# Substitutions in a nanobody designed against a Nocardioides rhodanese domain-containing protein

The target was a rhodanese domain-containing protein from Nocardioides.

Target sequence: MSLEDRRDAAPARRVTADDVTDAVLCGSWVIDLRDRQRYAEAHVPGTVNVEWSADFATYVGWLVPWHDDIVLLSDSPDLLEPALRDLARIGIDGVGTHVLSPEPPPASYRRVEWADYLAADPAHRRVLVDVRDADEHERAHLPGAIHVPLHDVERIGPTLPSGELWVHCRSGRTAAVAASLFQRLGRAVVHIDDRWDRVADRAVPHGSRAA

Starting nanobody, numbered sequentially along the chain: EVQLVESGGGVVQPGGSLRLSCAASGFTIRRFPMYWYRQAAGIERELIAEITRGGSIYYVDSVKGRFTISRDNSENTMYLQMNSLRAEDTGLYYCARVHPLKLYSSSGDPLDNLYWGQGTLVTVSS

Co-folded model of the target and the binder:
């Protein structure tokens, strides 16, 4: 028996719902793998949504400091093993796992389309947040949109104006991660889960105005 | 249980200095972004400084250059060094962090979703 062999990829640990609560309270990263639609409808407060995809480990690697503990949540044990494998490939091991019970968790946020943003009551305080890359934002963005790259959410989020944060990206996928991060910081959020090209004709600078 | 205890407030003349402390218990401050807010009489609490878990720091323009936020992870304590104090700096000073299990309101007001200390009073009198 080699200790080195057992420590090359520290084994995942199944944890309880109470352990998940403790992890959130202690500031550990609790990452929910479920689809962004299901996450928006009901989730555990203080968690982060990174839906399972080919890009899963890339998002986690961007978000989580190297030595911080991670707990993965899913409603299906079948998704946990491929997620653990992808994390192990980027050097993340010793991960806790928990399968959510059927009882819906108590947190939520609205998931909308651009049409909902454009129709929203102007009397409501809202802040449009663009989480696309800096080059995309500089090329064209909606008037008044504030650029917050995904990796800056913690740094910039508390400085944003009061009101609901309406979070968008190019396709809606990165915006789901960002929306969960902003909510984890204590902000009320709305996820704009829609394509940028639906509103690109209303954009300002560089490519969206009369030359 | 999560507790934040501010100390170091007092009465000081304009141009003077104070150092506030925020002693945290029940959690490790390195694992959360931490905030200083202040509240003047009749006004809502306003964010004045932040230190992220990665150590990035923000100040509101009105205190930039005069105040310095820091933390000592071994003492589980955050500090606010306040120099060149002005009359408009008078108020209650609170440290805060997010309350991760609190259900979020639709109003978007971050003040509703934070753990707060009890505050420490700073009076800058001419």
């Amino acid at each position: 028996m080699s200790l080195e062999d057992r420590r090359d990829a520290a084994p995942a640990r199944r944890v309880t719902a109470d352990d998940v609560t403790d992890a959130v309270l202690c500031g550990s990263w609790v990452i929910d793998l479920r689809d962004r639609q299901r996450y928006a409808e009901a989730h555990v407060p203080g968690t982060v949504n990174v839906e399972w995809s080919a890009d899963f480990a890339t998002y986690v690697g961007w978000l989580v400091p190297w030595h911080d503990d991670i707990v993965l949540l899913s409603d299906s044990p079948d998704l946990l093993e491929p997620a653990l494998r992808d994390l192990a490939r980027i050097g993340i091991d010793g991960v806790g796992t928990h399968v959510l019970s059927p009882e819906p968790p108590p947190a939520s946020y609205r998931r909308v389309e651009w049409a909902d943003y454009l129709a929203a009551d102007p009397a409501h305080r809202r802040v449009l947040v663009d989480v696309r890359d800096a080059d995309e934002h500089e090329r064209a963005h909606l008037p008044g949109a504030i650029h917050v790259p995904l990796h800056d959410v913690e740094r910039i989020g508390p400085t944003l104006p009061s009101g609901e944060l309406w979070v968008h990206c190019r396709s809606g996928r990165t915006a789901a991660v960002a929306a969960s991060l902003f909510q984890r910081l204590g902000r009320a959020v709305v996820h704009i889960d829609d394509r940028w090209d639906r509103v690109a004709d209303r954009a300002v600078p560089h490519g969206s105005r009369a030359a | 249980e999560v507790q934040l205890v501010e100390s170091g407030g007092g009465v000081v003349q304009p141009g003077g200095s104070l150092r506030l402390s925020c002693a945290a218990s029940g959690f490790t401050i390195r694992r959360f972004p931490m905030y200083w807010y202040r509240q003047a009489a009749g006004i809502e609490r306003e964010l004045i400084a932040e230190i992220t878990r990665g150590g990035s720091i923000y100040y509101v323009d009105s205190v930039k250059g005069r105040f310095t936020i820091s933390r000592d992870n071994s003492e589980n304590t955050m500090y606010l060094q306040m120099n060149s104090l002005r009359a408009e700096d008078t108020g209650l000073y609170y440290c805060a962090r997010v309350h991760p299990l609190k259900l979020y309101s639709s109003s978007g007001d971050p003040l509703d979703n934070l753990y707060w200390g009890q505050g420490t009073l700073v009076t800058v009198s001419s």

All structures and binding outcomes were predicted by computation, and none was measured.

## 1. Y58H

Binder Tyr58, in CDR2, lay against target Thr159 and was replaced with histidine. The design was far inferior to the start by the score. No reliable binding pose emerged, suggesting that the smaller, more polar ring could not reproduce the tyrosine's packing.

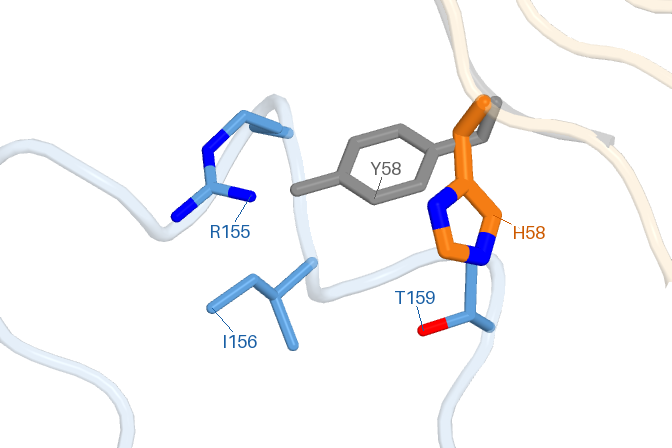
Y58H is overlaid on the earlier pose, with the old side chain gray, the new one orange, and target Arg155, Ile156 and Thr159 blue. Dashes in these pictures mark polar contacts in a single prediction; only those that persist from model to model count as bonds in the text.

## 2. S56W

Tryptophan replaced CDR2 Ser56, which only grazed target Arg155. By the score, this design was inferior, and the start remained the working design. The nanobody could not be placed with confidence, possibly because the bulky indole lacked room beside that arginine.

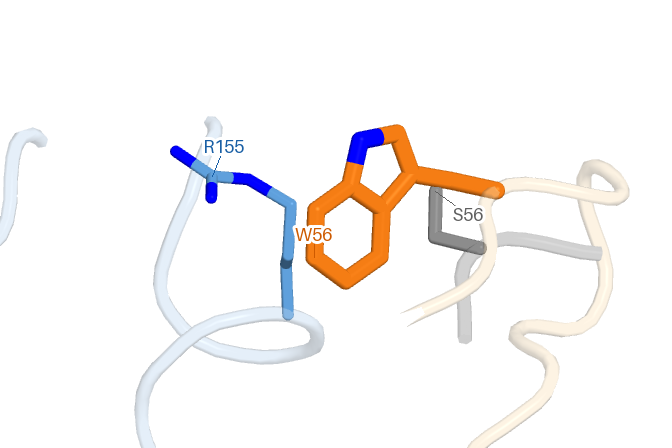
S56W is shown beside target Arg155.

## 3. L103M

CDR3 Leu103, in marginal contact with target Pro45, was changed to methionine. The score was essentially unchanged, and leucine was kept. Methionine merely brushed target Gly46 and Gln183, apparently exchanging one light contact for others.

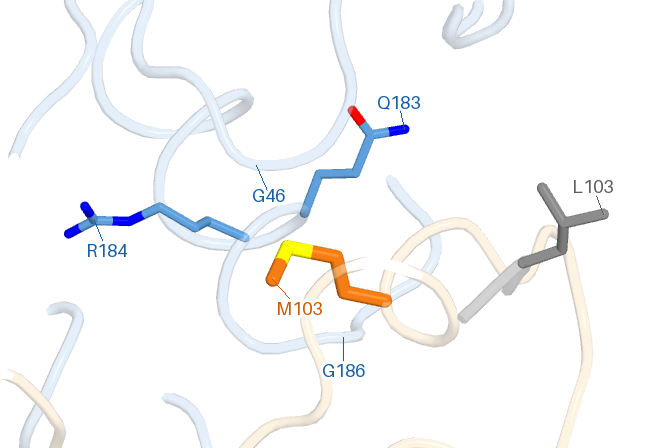
L103M is shown with target Gly46, Gln183, Arg184 and Gly186, with the old binder overlaid on the new pose.

## 4. D109N

Asp109 in CDR3 had no persistent target contact and was replaced with its neutral amide counterpart, asparagine. The variant was superior by the score and became the working design.

Asn109 also made no steady contact. Elsewhere, binder Tyr104 gained packing against target Pro106, while binder Pro100 lost its contact with target Leu25. Removing the charge may have altered the loop's conformation, but the contacts did not establish a cause.

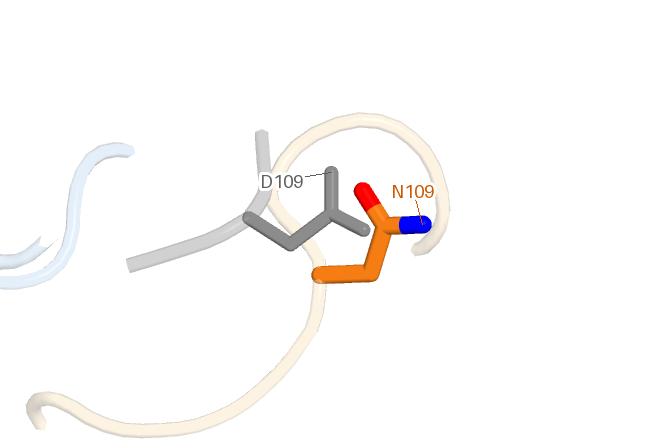
D109N is shown with no target residue close enough to draw.

## 5. F32Y

CDR1 Phe32 rested on target Cys26 and Gly27, and substitution with tyrosine added a hydroxyl to its ring. The result was far inferior to the working design by the score. No dependable pose was obtained. The ring probably occupied a snug site with no room or hydrogen-bond partner for a hydroxyl.

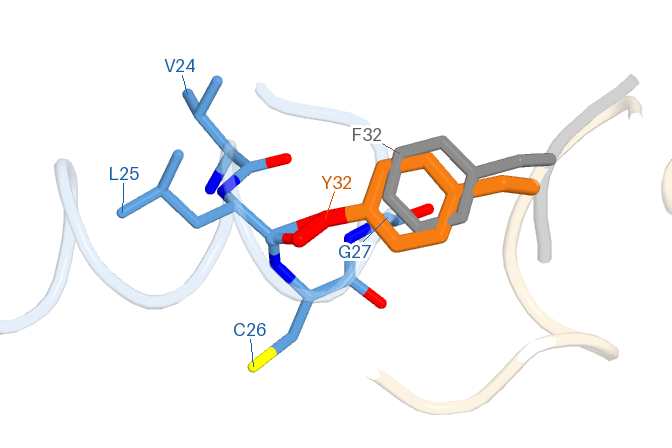
F32Y is shown with target Val24, Leu25, Cys26 and Gly27.

## 6. P110I

Isoleucine replaced CDR3 Pro110, which contacted target Arg187. This design proved superior by the score and was carried forward as D109N+P110I. Ile110 kept that contact and also reached target Pro158 and Gly186. Its branched hydrocarbon side chain probably covered more of this surface than the compact proline ring had.

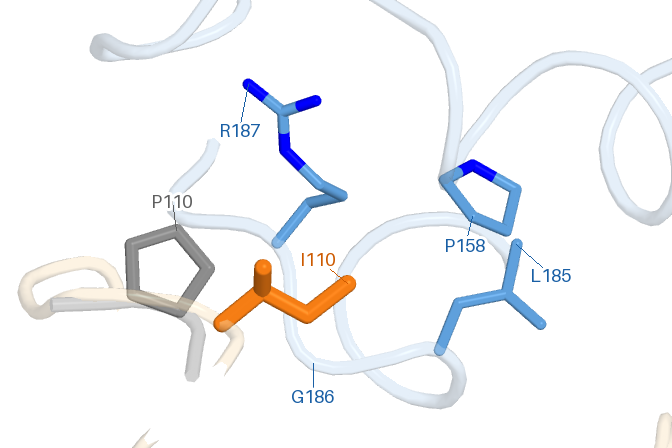
P110I is shown with target Pro158, Leu185, Gly186 and Arg187.

## 7. R31H

CDR1 Arg31 was changed to histidine. On the target, the arginine had packed against Gly27, hydrogen-bonded to Ser28 and formed a salt bridge with Asp69. The design was comparable by the score and was not adopted.

His31 retained the Gly27 contact and hydrogen-bonded to the backbone of target Cys26, while binder Asn113 gained packing against target Gly186. These contacts may have offset the lost polar interactions.

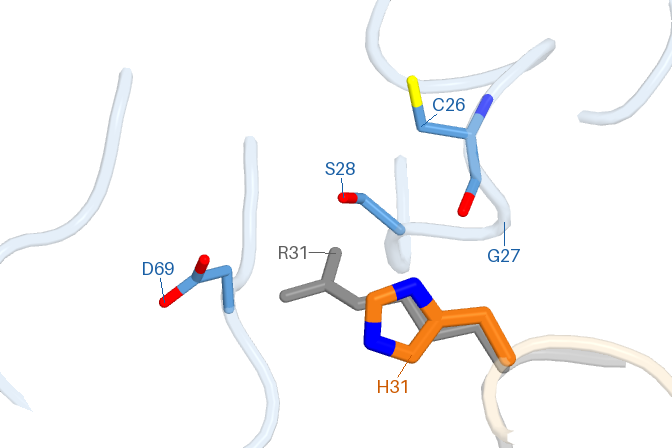
R31H is shown with target Cys26, Gly27, Ser28 and Asp69.

## 8. Y35G

CDR1 Tyr35, which packed against target Pro158, was replaced with glycine. By the score, the variant was far inferior to the working design. Its binding pose was uncertain. Deleting the side chain probably removed a surface that supported the nonpolar proline ring.

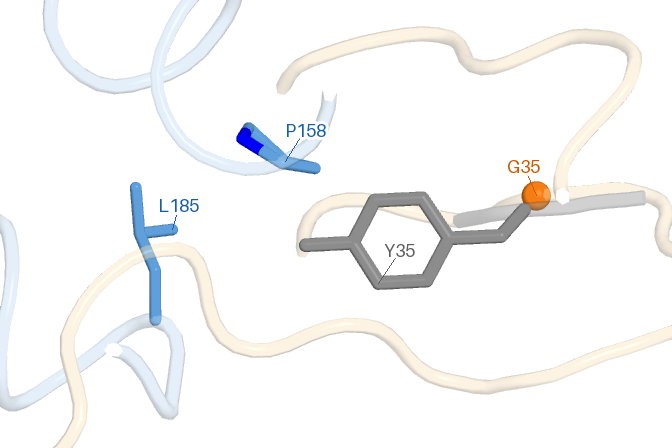
Y35G is overlaid on the earlier pose beside target Pro158 and Leu185.

## 9. I57M

Methionine replaced CDR2 Ile57, which had only a glancing contact with target Arg155. The design was inferior by the score and was set aside. Met57 touched that arginine just as lightly, and binder Asn113 gained packing against target Gly186. These contacts did not explain the decline.

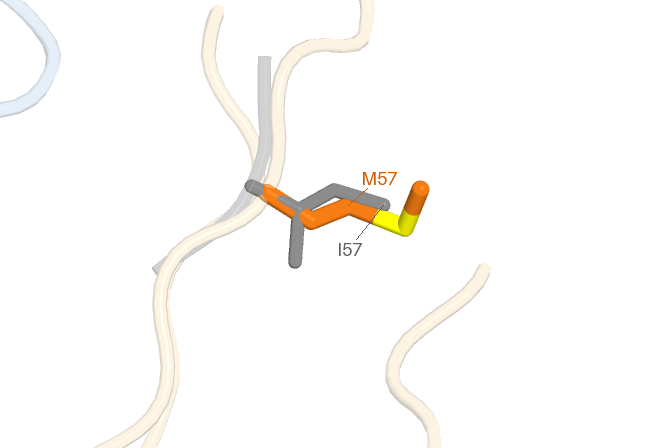
I57M is shown without target residues, as none lay near enough to draw.

## 10. F32Y

Tyrosine again replaced binder Phe32, the packing partner of target Cys26 and Gly27, now with P110I present. Once more the design was far inferior by the score. It too lacked a reliable pose, supporting the inference that this site disfavored the added hydroxyl in either background.

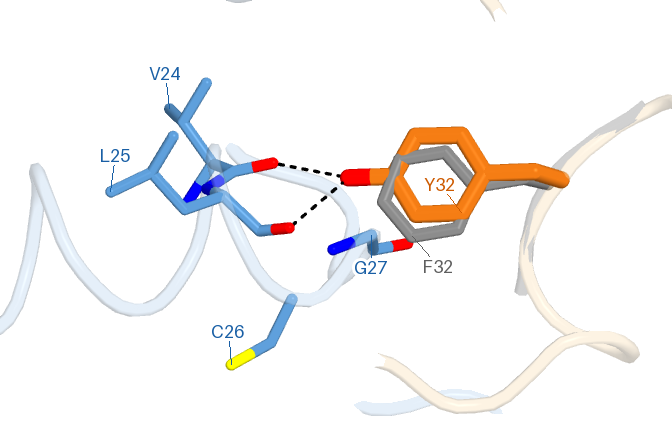
F32Y is shown beside the target segment from Val24 to Gly27.

## 11. T52Q

CDR2 Thr52 sat against Glu154 and Arg155 on a target helix and was changed to glutamine. The substitution gave a far inferior design by the score. The complex could not be modelled confidently. A longer, more flexible side chain may have fitted poorly where the compact threonine met the helix.

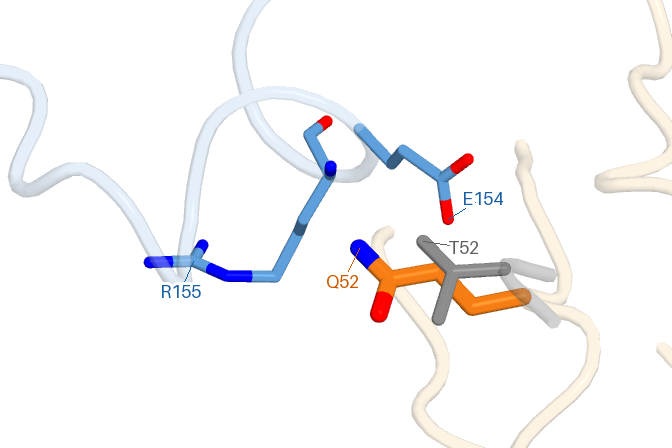
T52Q is shown with target Glu154 and Arg155.

## 12. Y35V

Valine was substituted for binder Tyr35, which lay on target Pro158. This variant was far inferior to the working design by the score. As with glycine, no trustworthy pose resulted. Although hydrophobic, valine was probably too short to reach the proline.

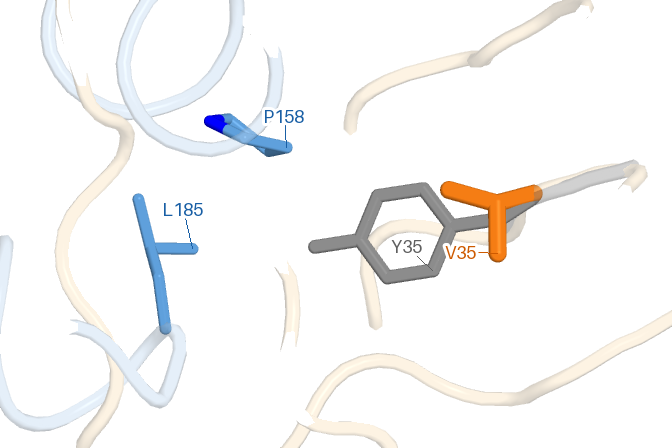
Y35V is overlaid on the earlier pose near target Pro158 and Leu185.

## 13. Y35F

Phenylalanine replaced binder Tyr35, removing the hydroxyl from the ring that met target Pro158. By the score the design was inferior, so tyrosine stayed. Phe35 still packed against the proline, which may explain why the penalty was smaller than with glycine or valine. The contacts did not reveal why it fell short of tyrosine.

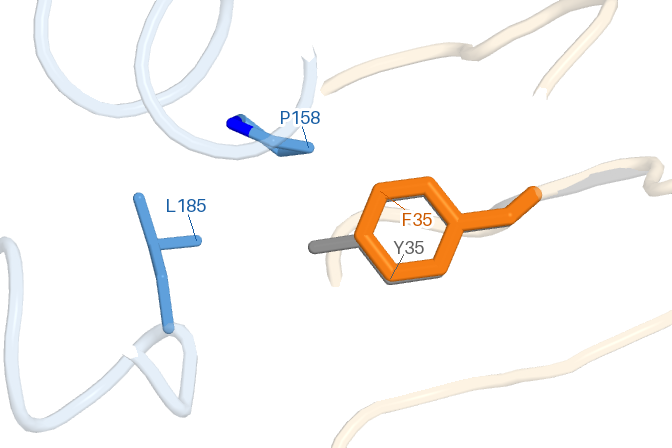
Y35F is shown with target Pro158 and Leu185.

## 14. Y104P

CDR3 Tyr104, which contacted target Pro45 and Pro106, was changed to proline. The result was superior by the score, making D109N+P110I+Y104P the working design.

Pro104 lay on a different target patch, formed by Gln183, Gly186, Arg187 and Ala188. Binder Pro100 gained a backbone-to-backbone hydrogen bond with target Gly46, and binder Leu101 and Leu103 gained packing against target Val24 and Pro45, respectively. In exchange, binder Leu103 lost contact with target Arg184, and target Gly186 lost both its packing with binder Ile110 and its backbone hydrogen bond with binder Asn113. Proline restricts backbone rotation, and these widespread changes suggested that it settled CDR3 into a better-fitting shape.

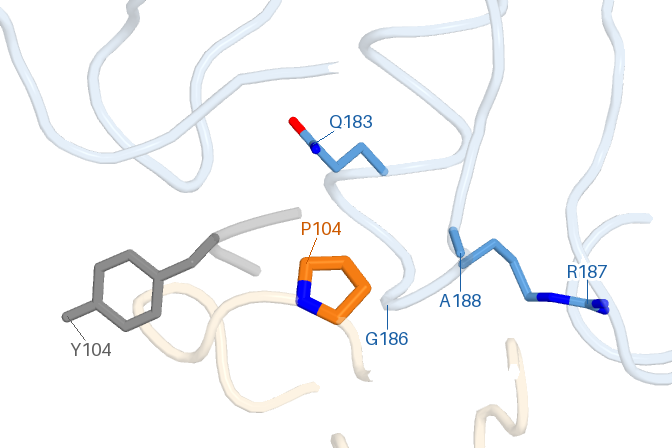
Y104P is shown with target Gln183, Gly186, Arg187 and Ala188, with the old binder overlaid on the new pose.

## 15. L101A

CDR3 Leu101 packed against target Val24 and Leu25 and was shortened to alanine. The variant was about level with the working design by the score and was not retained. Ala101 only skimmed those residues and target Pro45, implying that the leucine's hydrophobic contacts added little net benefit.

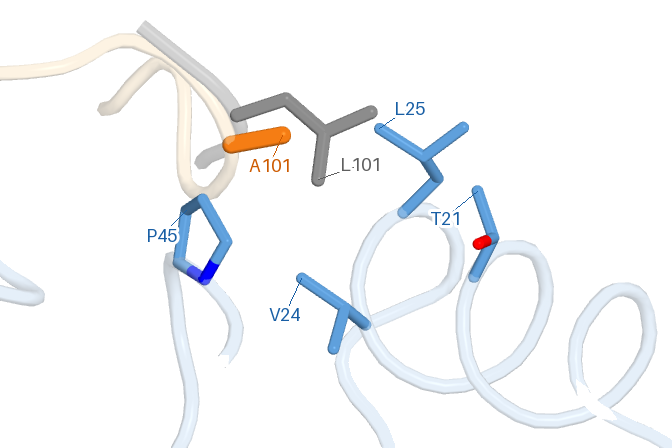
L101A is shown with target Thr21, Val24, Leu25 and Pro45.

## 16. N113T

Threonine replaced CDR3 Asn113, which rested against target Gly186. The score showed no clear difference, and asparagine was kept. Thr113 preserved the contact, although the backbone hydrogen bond between binder Gly108 and target Gly163 was lost. Either small polar side chain appeared adequate here.

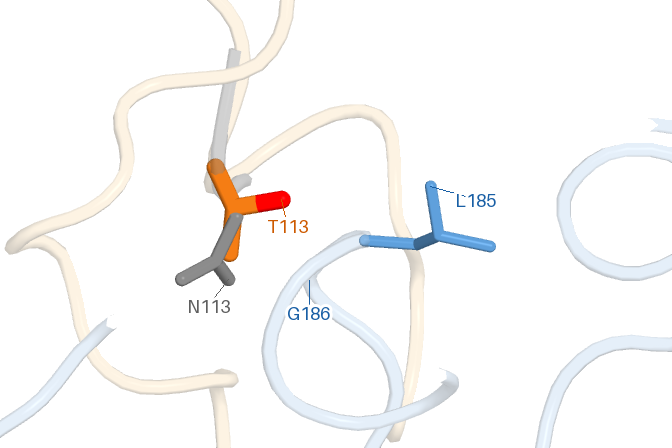
N113T is shown with target Leu185 and Gly186.

## 17. Y35L

Binder Tyr35, still in contact with target Pro158, was changed to leucine. The two designs were roughly equivalent by the score, and tyrosine remained. Leu35 maintained the proline contact, and binder framework residue Leu47 gained packing against target Thr159. Leucine extends further than valine and apparently supplied enough surface without a ring or hydroxyl, at least with Y104P present.

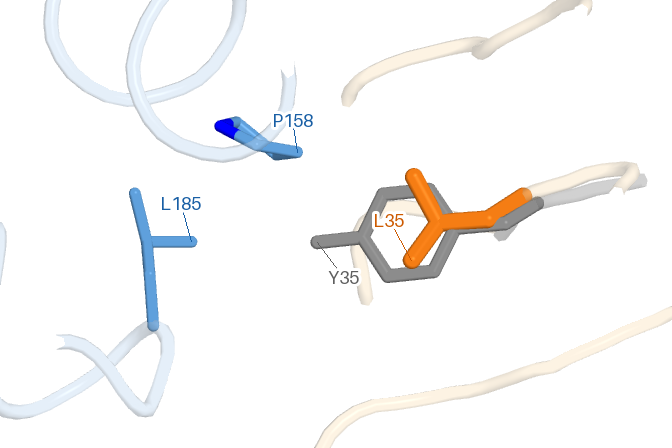
Y35L is shown beside target Pro158 and Leu185.

## 18. Y35W

Tryptophan took the place of binder Tyr35 against target Pro158. The design was inferior by the score and was dropped.

Trp35 kept the proline contact, while binder Leu47 and Leu103 gained packing against target Thr159 and Pro106, respectively. Binder Asn113 traded its packing against target Gly186 for a hydrogen bond to that residue's backbone. The larger indole may have shifted the interface unfavorably despite the added contacts.

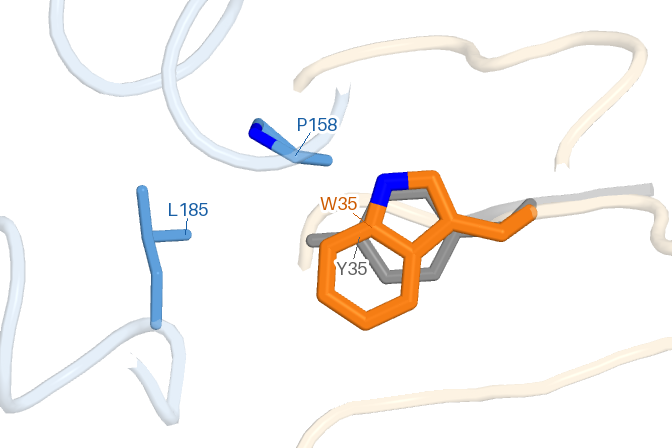
Y35W is shown near target Pro158 and Leu185.

## Final design and target preferences

The best design, D109N+P110I+Y104P, was far superior to the start by the score, and its interface was predicted with confidence.

Final sequence: EVQLVESGGGVVQPGGSLRLSCAASGFTIRRFPMYWYRQAAGIERELIAEITRGGSIYYVDSVKGRFTISRDNSENTMYLQMNSLRAEDTGLYYCARVHPLKLPSSSGNILDNLYWGQGTLVTVSS

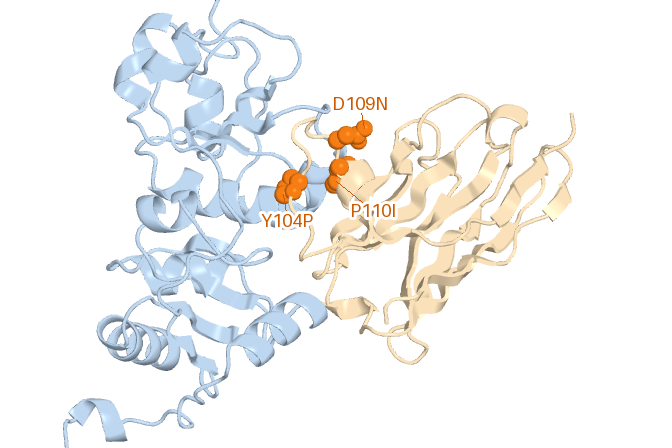
The whole final complex is shown with the target pale blue, the binder pale orange and the side chains that differ from the start as orange spheres.

In CDR3, the predictions favored proline at 104 against target Gln183 and Gly186 through Ala188, hydrophobic isoleucine at 110 against target Pro158 and Arg187, and neutral asparagine over aspartate at 109. In CDR1, they favored phenylalanine at 32 against target Cys26 and Gly27, and tyrosine or leucine at 35 against target Pro158. In CDR2, they favored compact Thr52 against target Glu154 and Arg155, and Tyr58 against target Thr159.

Binder Arg30, Arg31 and Arg53 formed modelled salt bridges with target Asp68, Asp69 and Glu154, respectively. Of these, only Arg31 was varied, and histidine served about as well. L101A and N113T were also tolerated, as was L103M in the starting background.

The predictions most strongly disfavored an added hydroxyl at binder position 32, glycine or valine at 35, glutamine at 52 and histidine at 58. Less severe penalties accompanied phenylalanine or tryptophan at 35, tryptophan at 56 and methionine at 57.